# Design review: a nanobody against UPF0102 protein KJ904_04430

The target is UPF0102 protein KJ904_04430, from Alphaproteobacteria.

Target sequence: MSRSRQTRQAARQRGRAAETLCVWWLRLKGYRIIGRDLRTPVGEIDILARRGDTLAVIEVKARATQDDAGAAILPAQQRRIARALDWVVQRRGDLQALSPRFDAMLIGGGRLPRHLTDAWRIE

Starting nanobody, numbered sequentially along the chain: QLQLVESGGGLVQAGGSMRLSCAASGFTFSLYAGWHRQAPGKQRELVAKIYGGTTDYDDSVKGRFTISRDNTKNTVYLQMNSLKVEDTAVYYCAARSYDGDEYVKYWGQGTQVTVSS

Computed backbone of the complex, before any changes:
């Protein structure tokens, strides 16, 4: 359906804009951006950032609302993110001693980003 | 062959100290390593884990046990101080690594720690 293709294109453009806004928001909060849109053979990381000894792994959720249901990251996605981080860290030894923290950032409704730190943990 | 080999267990008096070691072969420790224990008649429980620069401990061992690792020796340690009889258990080392395309948790065979009063 033509609507499906247009919806996917619009979603990609919103994702890029949302990610850029999140990067600026993180910089204002004192984070140094290590990478964005990190694609690995085993998974993807939207934003990887550092502040002090914290290695923030951020999943960007571009939604019409910023409610808590929109912040949820499914277990399968959590595993993919964790795999990707491990892949990156194996190649970036300077990151191995940092303290990983898995965050979500919610963007939508024309509002400022909602940054949810420590949204989930590796079990 | 991928394996974790624990060592350092044995008999120790209450109030004593012991250090367990876990050496990895066939792979290199990355972000995750952990120690679990299983006492007779009980379920295996997490004792301590290390994930990058972050350590985490079960409440029953906080302040007494310290997890650490030495990347140059590809080895993870559990320093156990102020041991109690209730610390008696088989202690297992755990790590996460790749098996082909699968990201899986590996376990060692376990080492017995017995604390006598």
């Amino acid at each position: 359906m033509s609507r499906s293709r247009q919806t996917r294109q619009a979603a990609r453009q919103r994702g890029r804009a949302a990610e850029t806004l999140c990067v600026w928001w993180l910089r204002l909060k004192g984070y140094r951006i290590i990478g964005r849109d990190l694609r690995t053979p085993v998974g993807e990381i939207d934003i990887l950032a550092r502040r002090g000894d914290t290695l923030a792994v951020i999943e960007v959720k571009a939604r019409a609302t910023q409610d808590d249901a929109g912040a949820a990251i499914l277990p399968a996605q959590q595993r993919r993110i964790a795999r990707a981080l491990d892949w990156v860290v194996q190649r970036r030894g300077d990151l191995q001693a940092l303290s990983p923290r898995f965050d979500a950032m919610l963007i939508g409704g024309g509002r400022l980003p909602r940054h949810l730190t420590d949204a989930w943990r590796i079990e | 062959q991928l394996q974790l080999v624990e060592s350092g267990g044995g008999l120790v008096q209450a109030g004593g100290s012991m250090r367990l070691s876990c050496a990895a072969s066939g792979f290199t420790f990355s972000l995750y390593a952990g120690w679990h224990r299983q006492a007779p008649g009980k379920q295996r429980e997490l004792v301590a884990k290390i994930y990058g620069g972050t350590t985490d401990y079960d409440d029953s061992v906080k302040g007494r046990f310290t997890i650490s690792r030495d990347n140059t020796k590809n080895t993870v340690y559990l320093q156990m101080n102020s041991l109690k009889v209730e610390d008696t258990a088989v202690y297992y080392c755990a790590a996460r690594s790749y098996d082909g395309d699968e990201y899986v948790k590996y376990w060692g065979q376990g080492t017995q720690v017995t604390v006598s009063s």

Every structure and effect described here is a computed prediction that no experiment has confirmed.

## 1. Y98F

The predicted effect of Y98F on binding is neutral. In the binder's CDR3, Y98 rests against target V42 and hydrogen-bonds to the backbone of R83. Without the hydroxyl, F98 gives up that bond and lies against target A82, R83 and D86. The new packing may offset the lost bond. The starting design remains the running best.

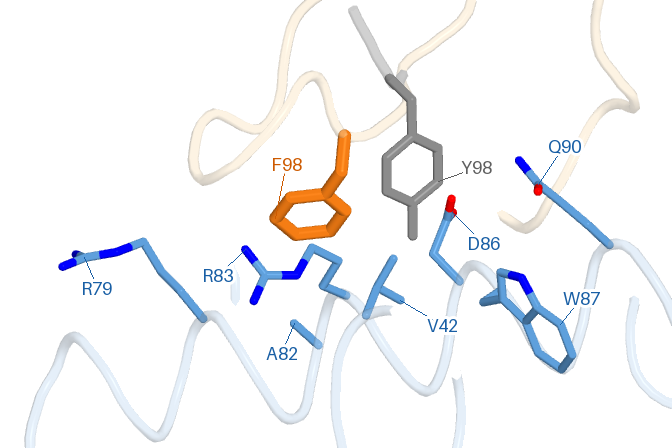
Y98F, with the old side chain in gray, the new one in orange, and target residues including V42, A82, R83 and D86 in blue. Only one of the repeated predictions is pictured each time, with dashes for its possible hydrogen bonds; the text counts only contacts that most of the models share.

## 2. D101Q

For D101Q, the computed verdict is a gain. In CDR3, D101 only grazes target R83, and Q101 has no stable partner. Elsewhere, binder F29 gains a backbone hydrogen bond to target Q96, binder S30 meets target Q90, and binder Y98 loses its bond to target R83. The benefit may be indirect, since contacts at position 101 do not explain it. D101Q is carried forward.

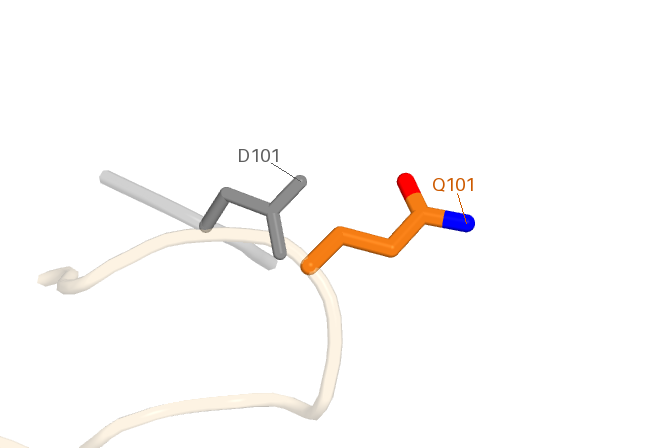
D101Q, with no target residue close enough to be drawn.

## 3. L31I

The modelled interaction with the target suffers greatly in the L31I mutant. In CDR1, L31 nestles against target L85, V89 and P100, a hydrophobic patch, whereas the mutant cannot be placed reliably. Isoleucine is as large as leucine but branches closer to the backbone, which suggests that shape matters here. L31 stays.

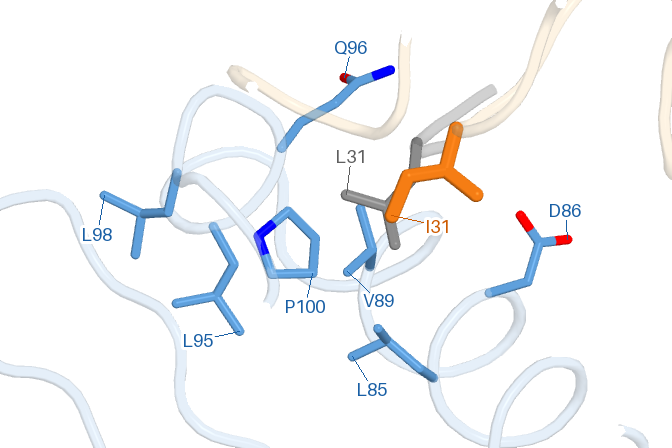
L31I beside target residues including L85, V89 and P100.

## 4. L31S

What L31S does is sharply reduce predicted binding. No dependable binding arrangement emerges for this mutant. Serine is short and polar, so it probably cannot replace leucine's nonpolar contact with target L85, V89 and P100. The mutation is dropped.

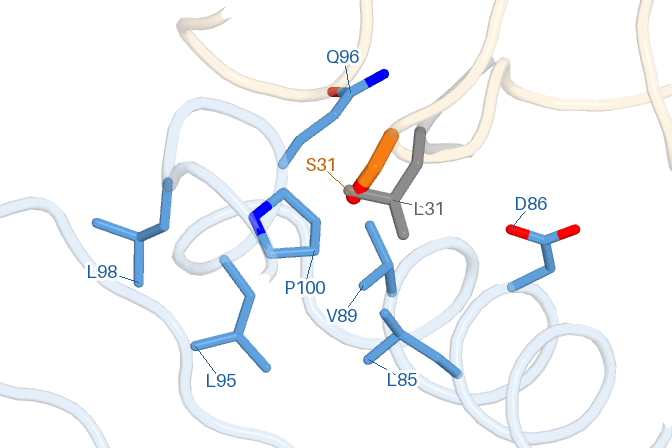
L31S, with target L85, V89, P100 and their neighbours.

## 5. Y103R

With Y103R, the design likely ranks below the running best as a binder. In CDR3, Y103 lies against target R83 and D86 and hydrogen-bonds to D86, while R103 only brushes them. Binder Y51 also loses contact with target I122. Arginine could in principle pair with the aspartate, but no such pairing appears here to make up for the ring. Y103 is kept.

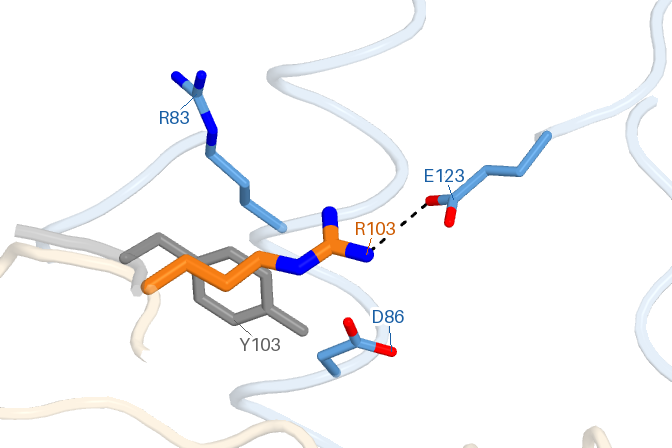
Y103R near target R83, D86 and E123.

## 6. L31V

L31V likely makes a far poorer binder than the running best. The mutant's position on the target is uncertain, so there are no new contacts to compare. Valine is hydrophobic, but it is shorter than leucine and may fail to reach into the patch formed by target L85, V89 and P100. The running best stands.

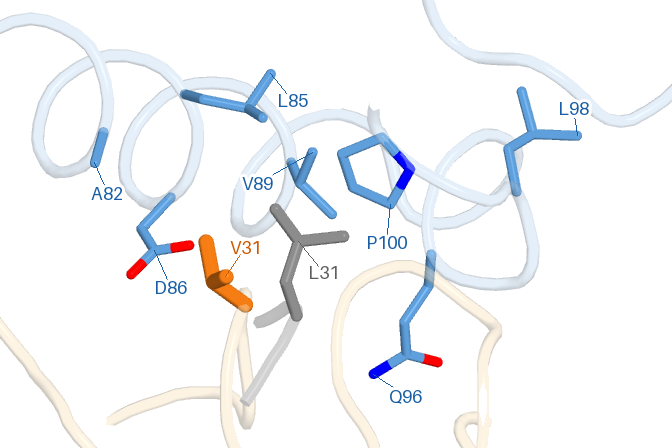
The L31V mutant laid onto the earlier design's pose, near target L85, V89 and P100.

## 7. Y103S

The predicted effect of Y103S on binding is negative. S103 still touches target R83, but tyrosine's packing and hydrogen bond with target D86 both disappear. Serine keeps a hydroxyl, yet probably holds it too close to the backbone to span the gap. The mutation is set aside.

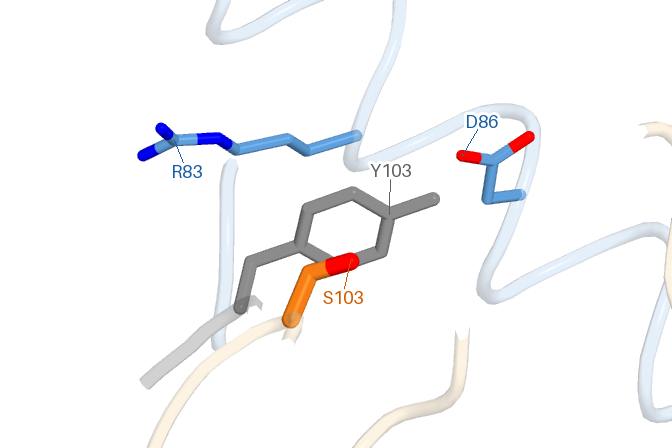
Y103S beside target R83 and D86.

## 8. Y98F

For Y98F, now on top of D101Q, the computed verdict is a gain. In this background, Y98 contacts target P41, V42 and W87 and makes no hydrogen bond to the target. F98 keeps V42 and W87 and adds R83, D86 and Q90 along the target helix, while binder Q101 picks up target P41.

The same mutation is neutral in mutant 1. A plausible reading is that the hydroxyl no longer has a bond to lose, so the broader packing comes at little cost. The running best becomes Y98F/D101Q.

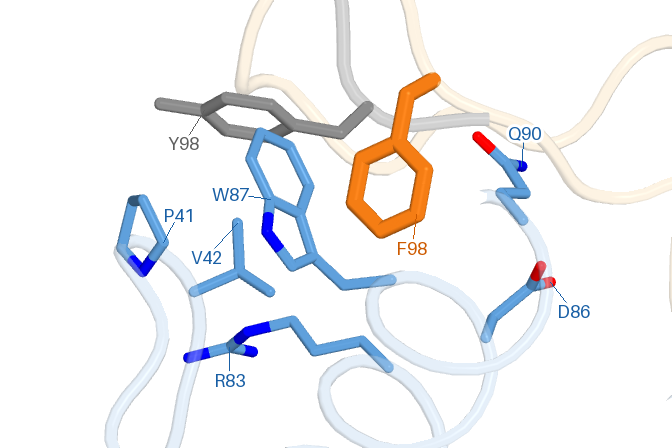
Y98F among target P41, V42, R83, D86, W87 and Q90.

## 9. L31N

The modelled interaction between the target and the L31N mutant suffers severely. L31 now sits against target L85, D86 and V89, and with asparagine no trustworthy pose is found. Asparagine roughly shares leucine's branching but ends in a polar amide, suggesting that a similar outline is not enough. L31 is retained.

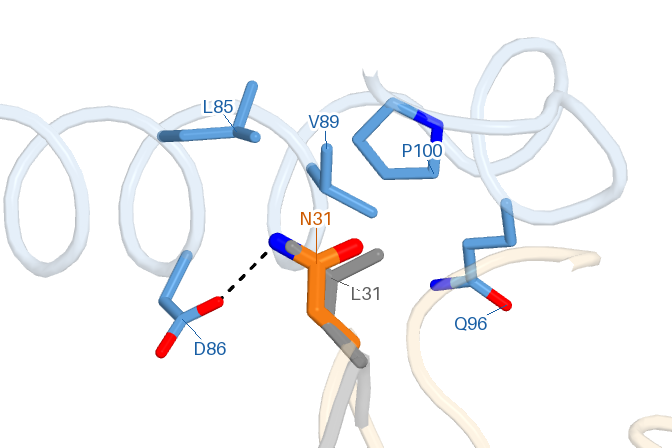
L31N with target residues including L85, D86 and V89.

## 10. Y103K

In short, Y103K reduces predicted binding. K103 makes no lasting contact with the target, giving up tyrosine's hold on R83 and D86. Among other shifts, binder K49 loses its bond to target I122 and binder Y51 loses contact with target F102. A flexible positive side chain apparently does not guarantee a pairing with target D86, perhaps because R83 is close by. Y103 stays.

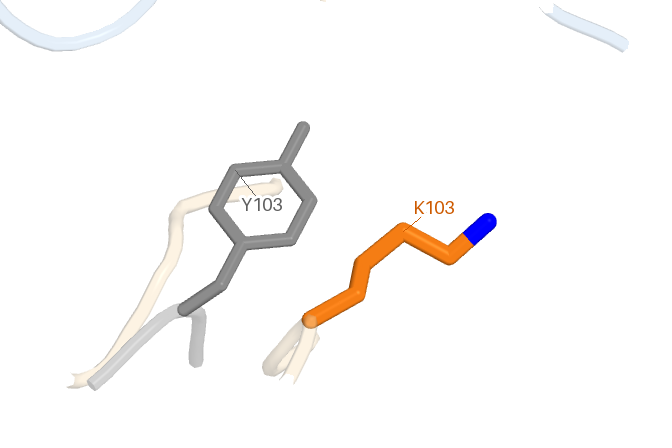
Y103K, with the old binder laid onto the new pose and no target residue near enough to be drawn.

## 11. L31A

With L31A, the design likely ranks far below the running best as a binder. It has no convincing placement on the target. Alanine's lone methyl group presumably leaves empty the space that leucine fills against target L85, D86 and V89. The mutation is not kept.

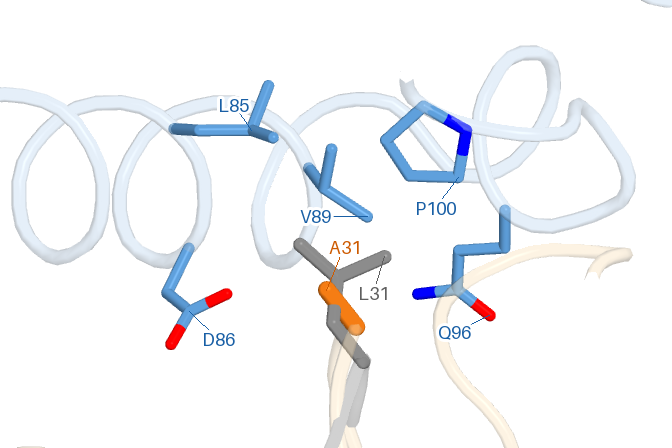
L31A near target L85, D86, V89, Q96 and P100.

## 12. S97R

S97R likely gives a poorer binder than the running best. In CDR3, S97 hydrogen-bonds to target Q90, and R97 both bonds to it and packs against it. Binder F98 gains backbone bonds to target D86 and Q90, but packing is lost between binder S30 and target Q90, binder L31 and target D86, and binder F98 and target R83. The bulkier side chain may make its contacts at its neighbours' expense. S97 remains.

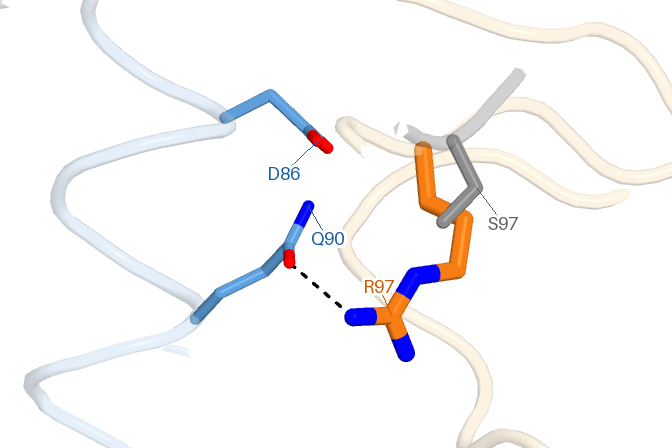
S97R beside target D86 and Q90.

## 13. T28N

The predicted effect of T28N on binding is positive. Neither threonine nor asparagine at this CDR1 position engages the target consistently, and no contacts change elsewhere, so they leave the gain unexplained. T28N joins Y98F/D101Q in the running best.

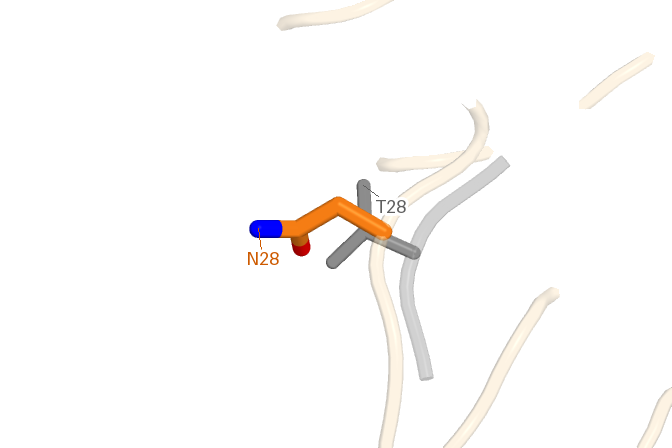
T28N, with no target residue within drawing distance.

## 14. L31V

For L31V in this updated background, the computed verdict is a large loss. As in mutant 6, leucine's packing, here on target L85, D86 and V89, gives way to an uncertain pose. Adding Y98F and T28N does not appear to make the shorter side chain tolerable. The running best is unchanged.

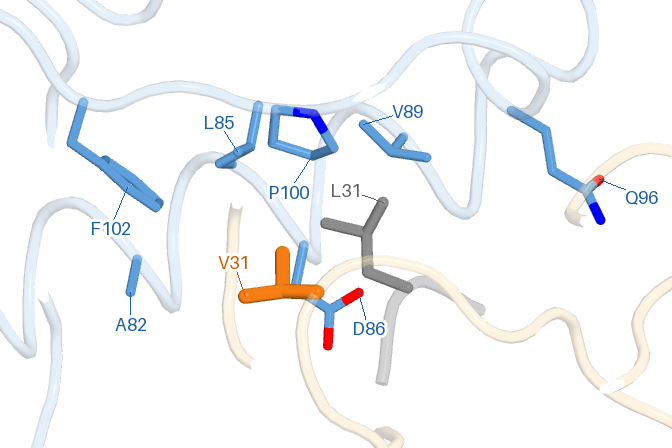
L31V among target residues including L85, D86, V89 and F102.

## 15. R96Y

The modelled interaction with the target suffers in the R96Y mutant. In CDR3, R96 only skims target D86, whereas Y96 lies against target I122 and E123. Binder Y32 and K105 also gain bonds to the backbone of target E123. However, binder F29 and S30 lose their backbone bonds to target Q96, and binder L31 loses target D86. New contacts at the target's C-terminus seem a poor trade for those of CDR1. R96 is kept.

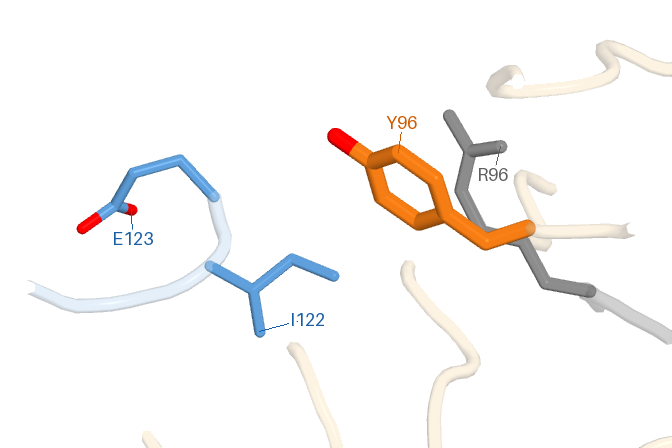
R96Y next to target I122 and E123.

## 16. L31K

What L31K does is greatly weaken predicted binding. The mutant has no reliable position on the target. Lysine offers a long carbon chain, but its charged tip would probably be costly to bury where leucine meets target L85 and V89, even with D86 nearby. The mutation is discarded.

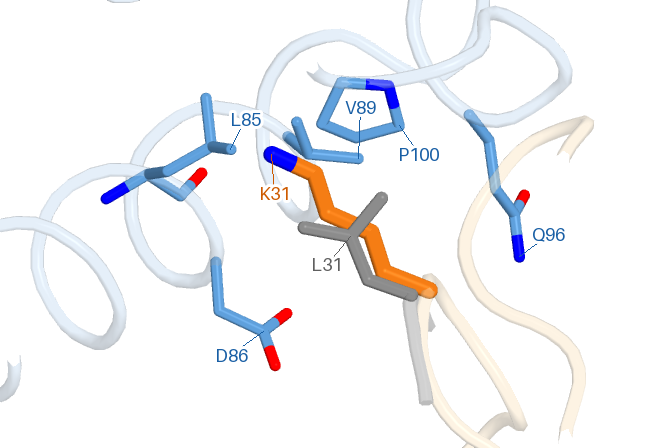
The L31K mutant laid onto the earlier design's pose, beside target L85, D86 and V89.

## 17. L31F

With L31F, the design likely ranks far below the running best as a binder. F31 keeps leucine's contacts with target L85 and V89, loses D86, and adds L55, Q96 and P100. Meanwhile, binder G53 loses its backbone pairing with target A97 and L98, and binder S30 loses its backbone bond to target Q96. The larger ring may wedge these backbones apart, outweighing its extra packing. L31 stays.

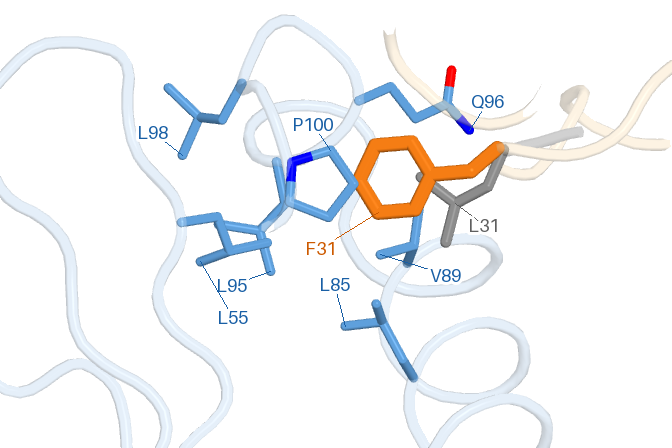
L31F with target residues including L55, L85, V89, Q96 and P100.

## 18. Y103R

Y103R in the current binder is likely on par with the running best. R103 keeps tyrosine's contact with target R83 and forms a salt bridge with target D86 in place of the ring's packing and hydrogen bond. That bridge is absent in mutant 5 and may explain the different outcome, although CDR1 contacts also rearrange. With no clear gain, Y103 is retained.

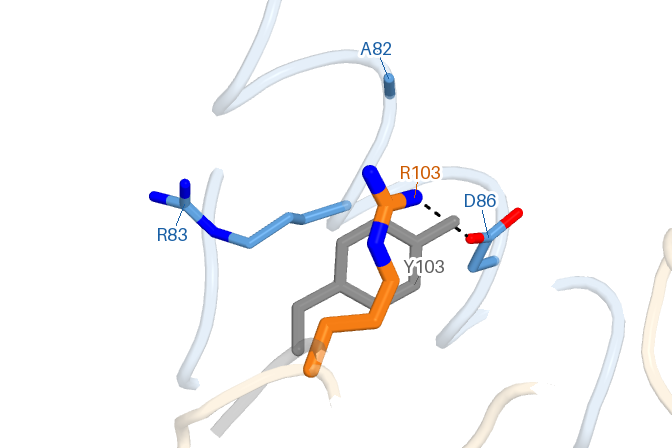
Y103R beside target A82, R83 and D86.

## The final design and what the target wants

The overall best is T28N/Y98F/D101Q. It is predicted to bind far better than the starting design, with moderate confidence in the modelled interface.

Final sequence: QLQLVESGGGLVQAGGSMRLSCAASGFNFSLYAGWHRQAPGKQRELVAKIYGGTTDYDDSVKGRFTISRDNTKNTVYLQMNSLKVEDTAVYYCAARSFDGQEYVKYWGQGTQVTVSS

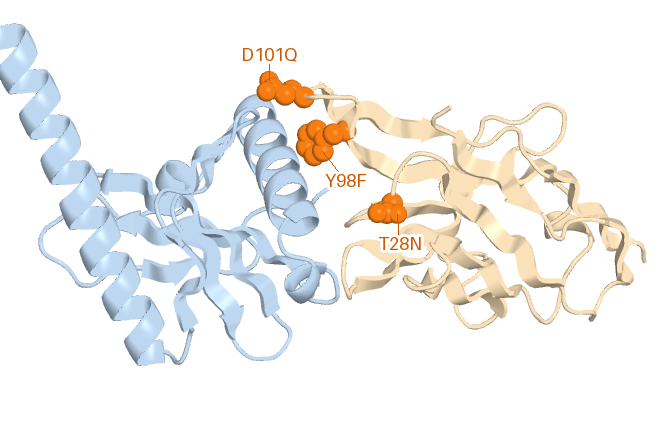
The final complex, with the target in pale blue, the binder in pale orange and the T28N/Y98F/D101Q side chains as orange spheres.

Above all, the predictions favor leucine at binder position 31, against target L85 and V89. Every replacement tried, whether smaller, differently branched, polar, charged or aromatic, fares far worse.

In CDR3, they favor phenylalanine at 98, facing target V42 and the helix from R83 to Q90, once glutamine is present at 101. A small serine at 97 suits target Q90 better than arginine does. Position 103 appears to need a side chain that engages both target R83 and D86: tyrosine does so, and arginine matches it only in the background where a salt bridge forms. Serine and lysine at 103 are disfavored. In CDR1, asparagine at 28 helps for no visible reason.

The favored design also keeps backbone bonds from binder F29 and S30 to target Q96, and from binder G53 to target A97 and L98. Other CDR2 contacts, untested by mutation, join binder Y51 to target P100, F102 and I122, binder K49 to the target's I122 backbone, and binder T54 to target S99. The predictions argue against bulky side chains that add local contacts while disturbing the surrounding interface, as L31F, R96Y and S97R appear to do.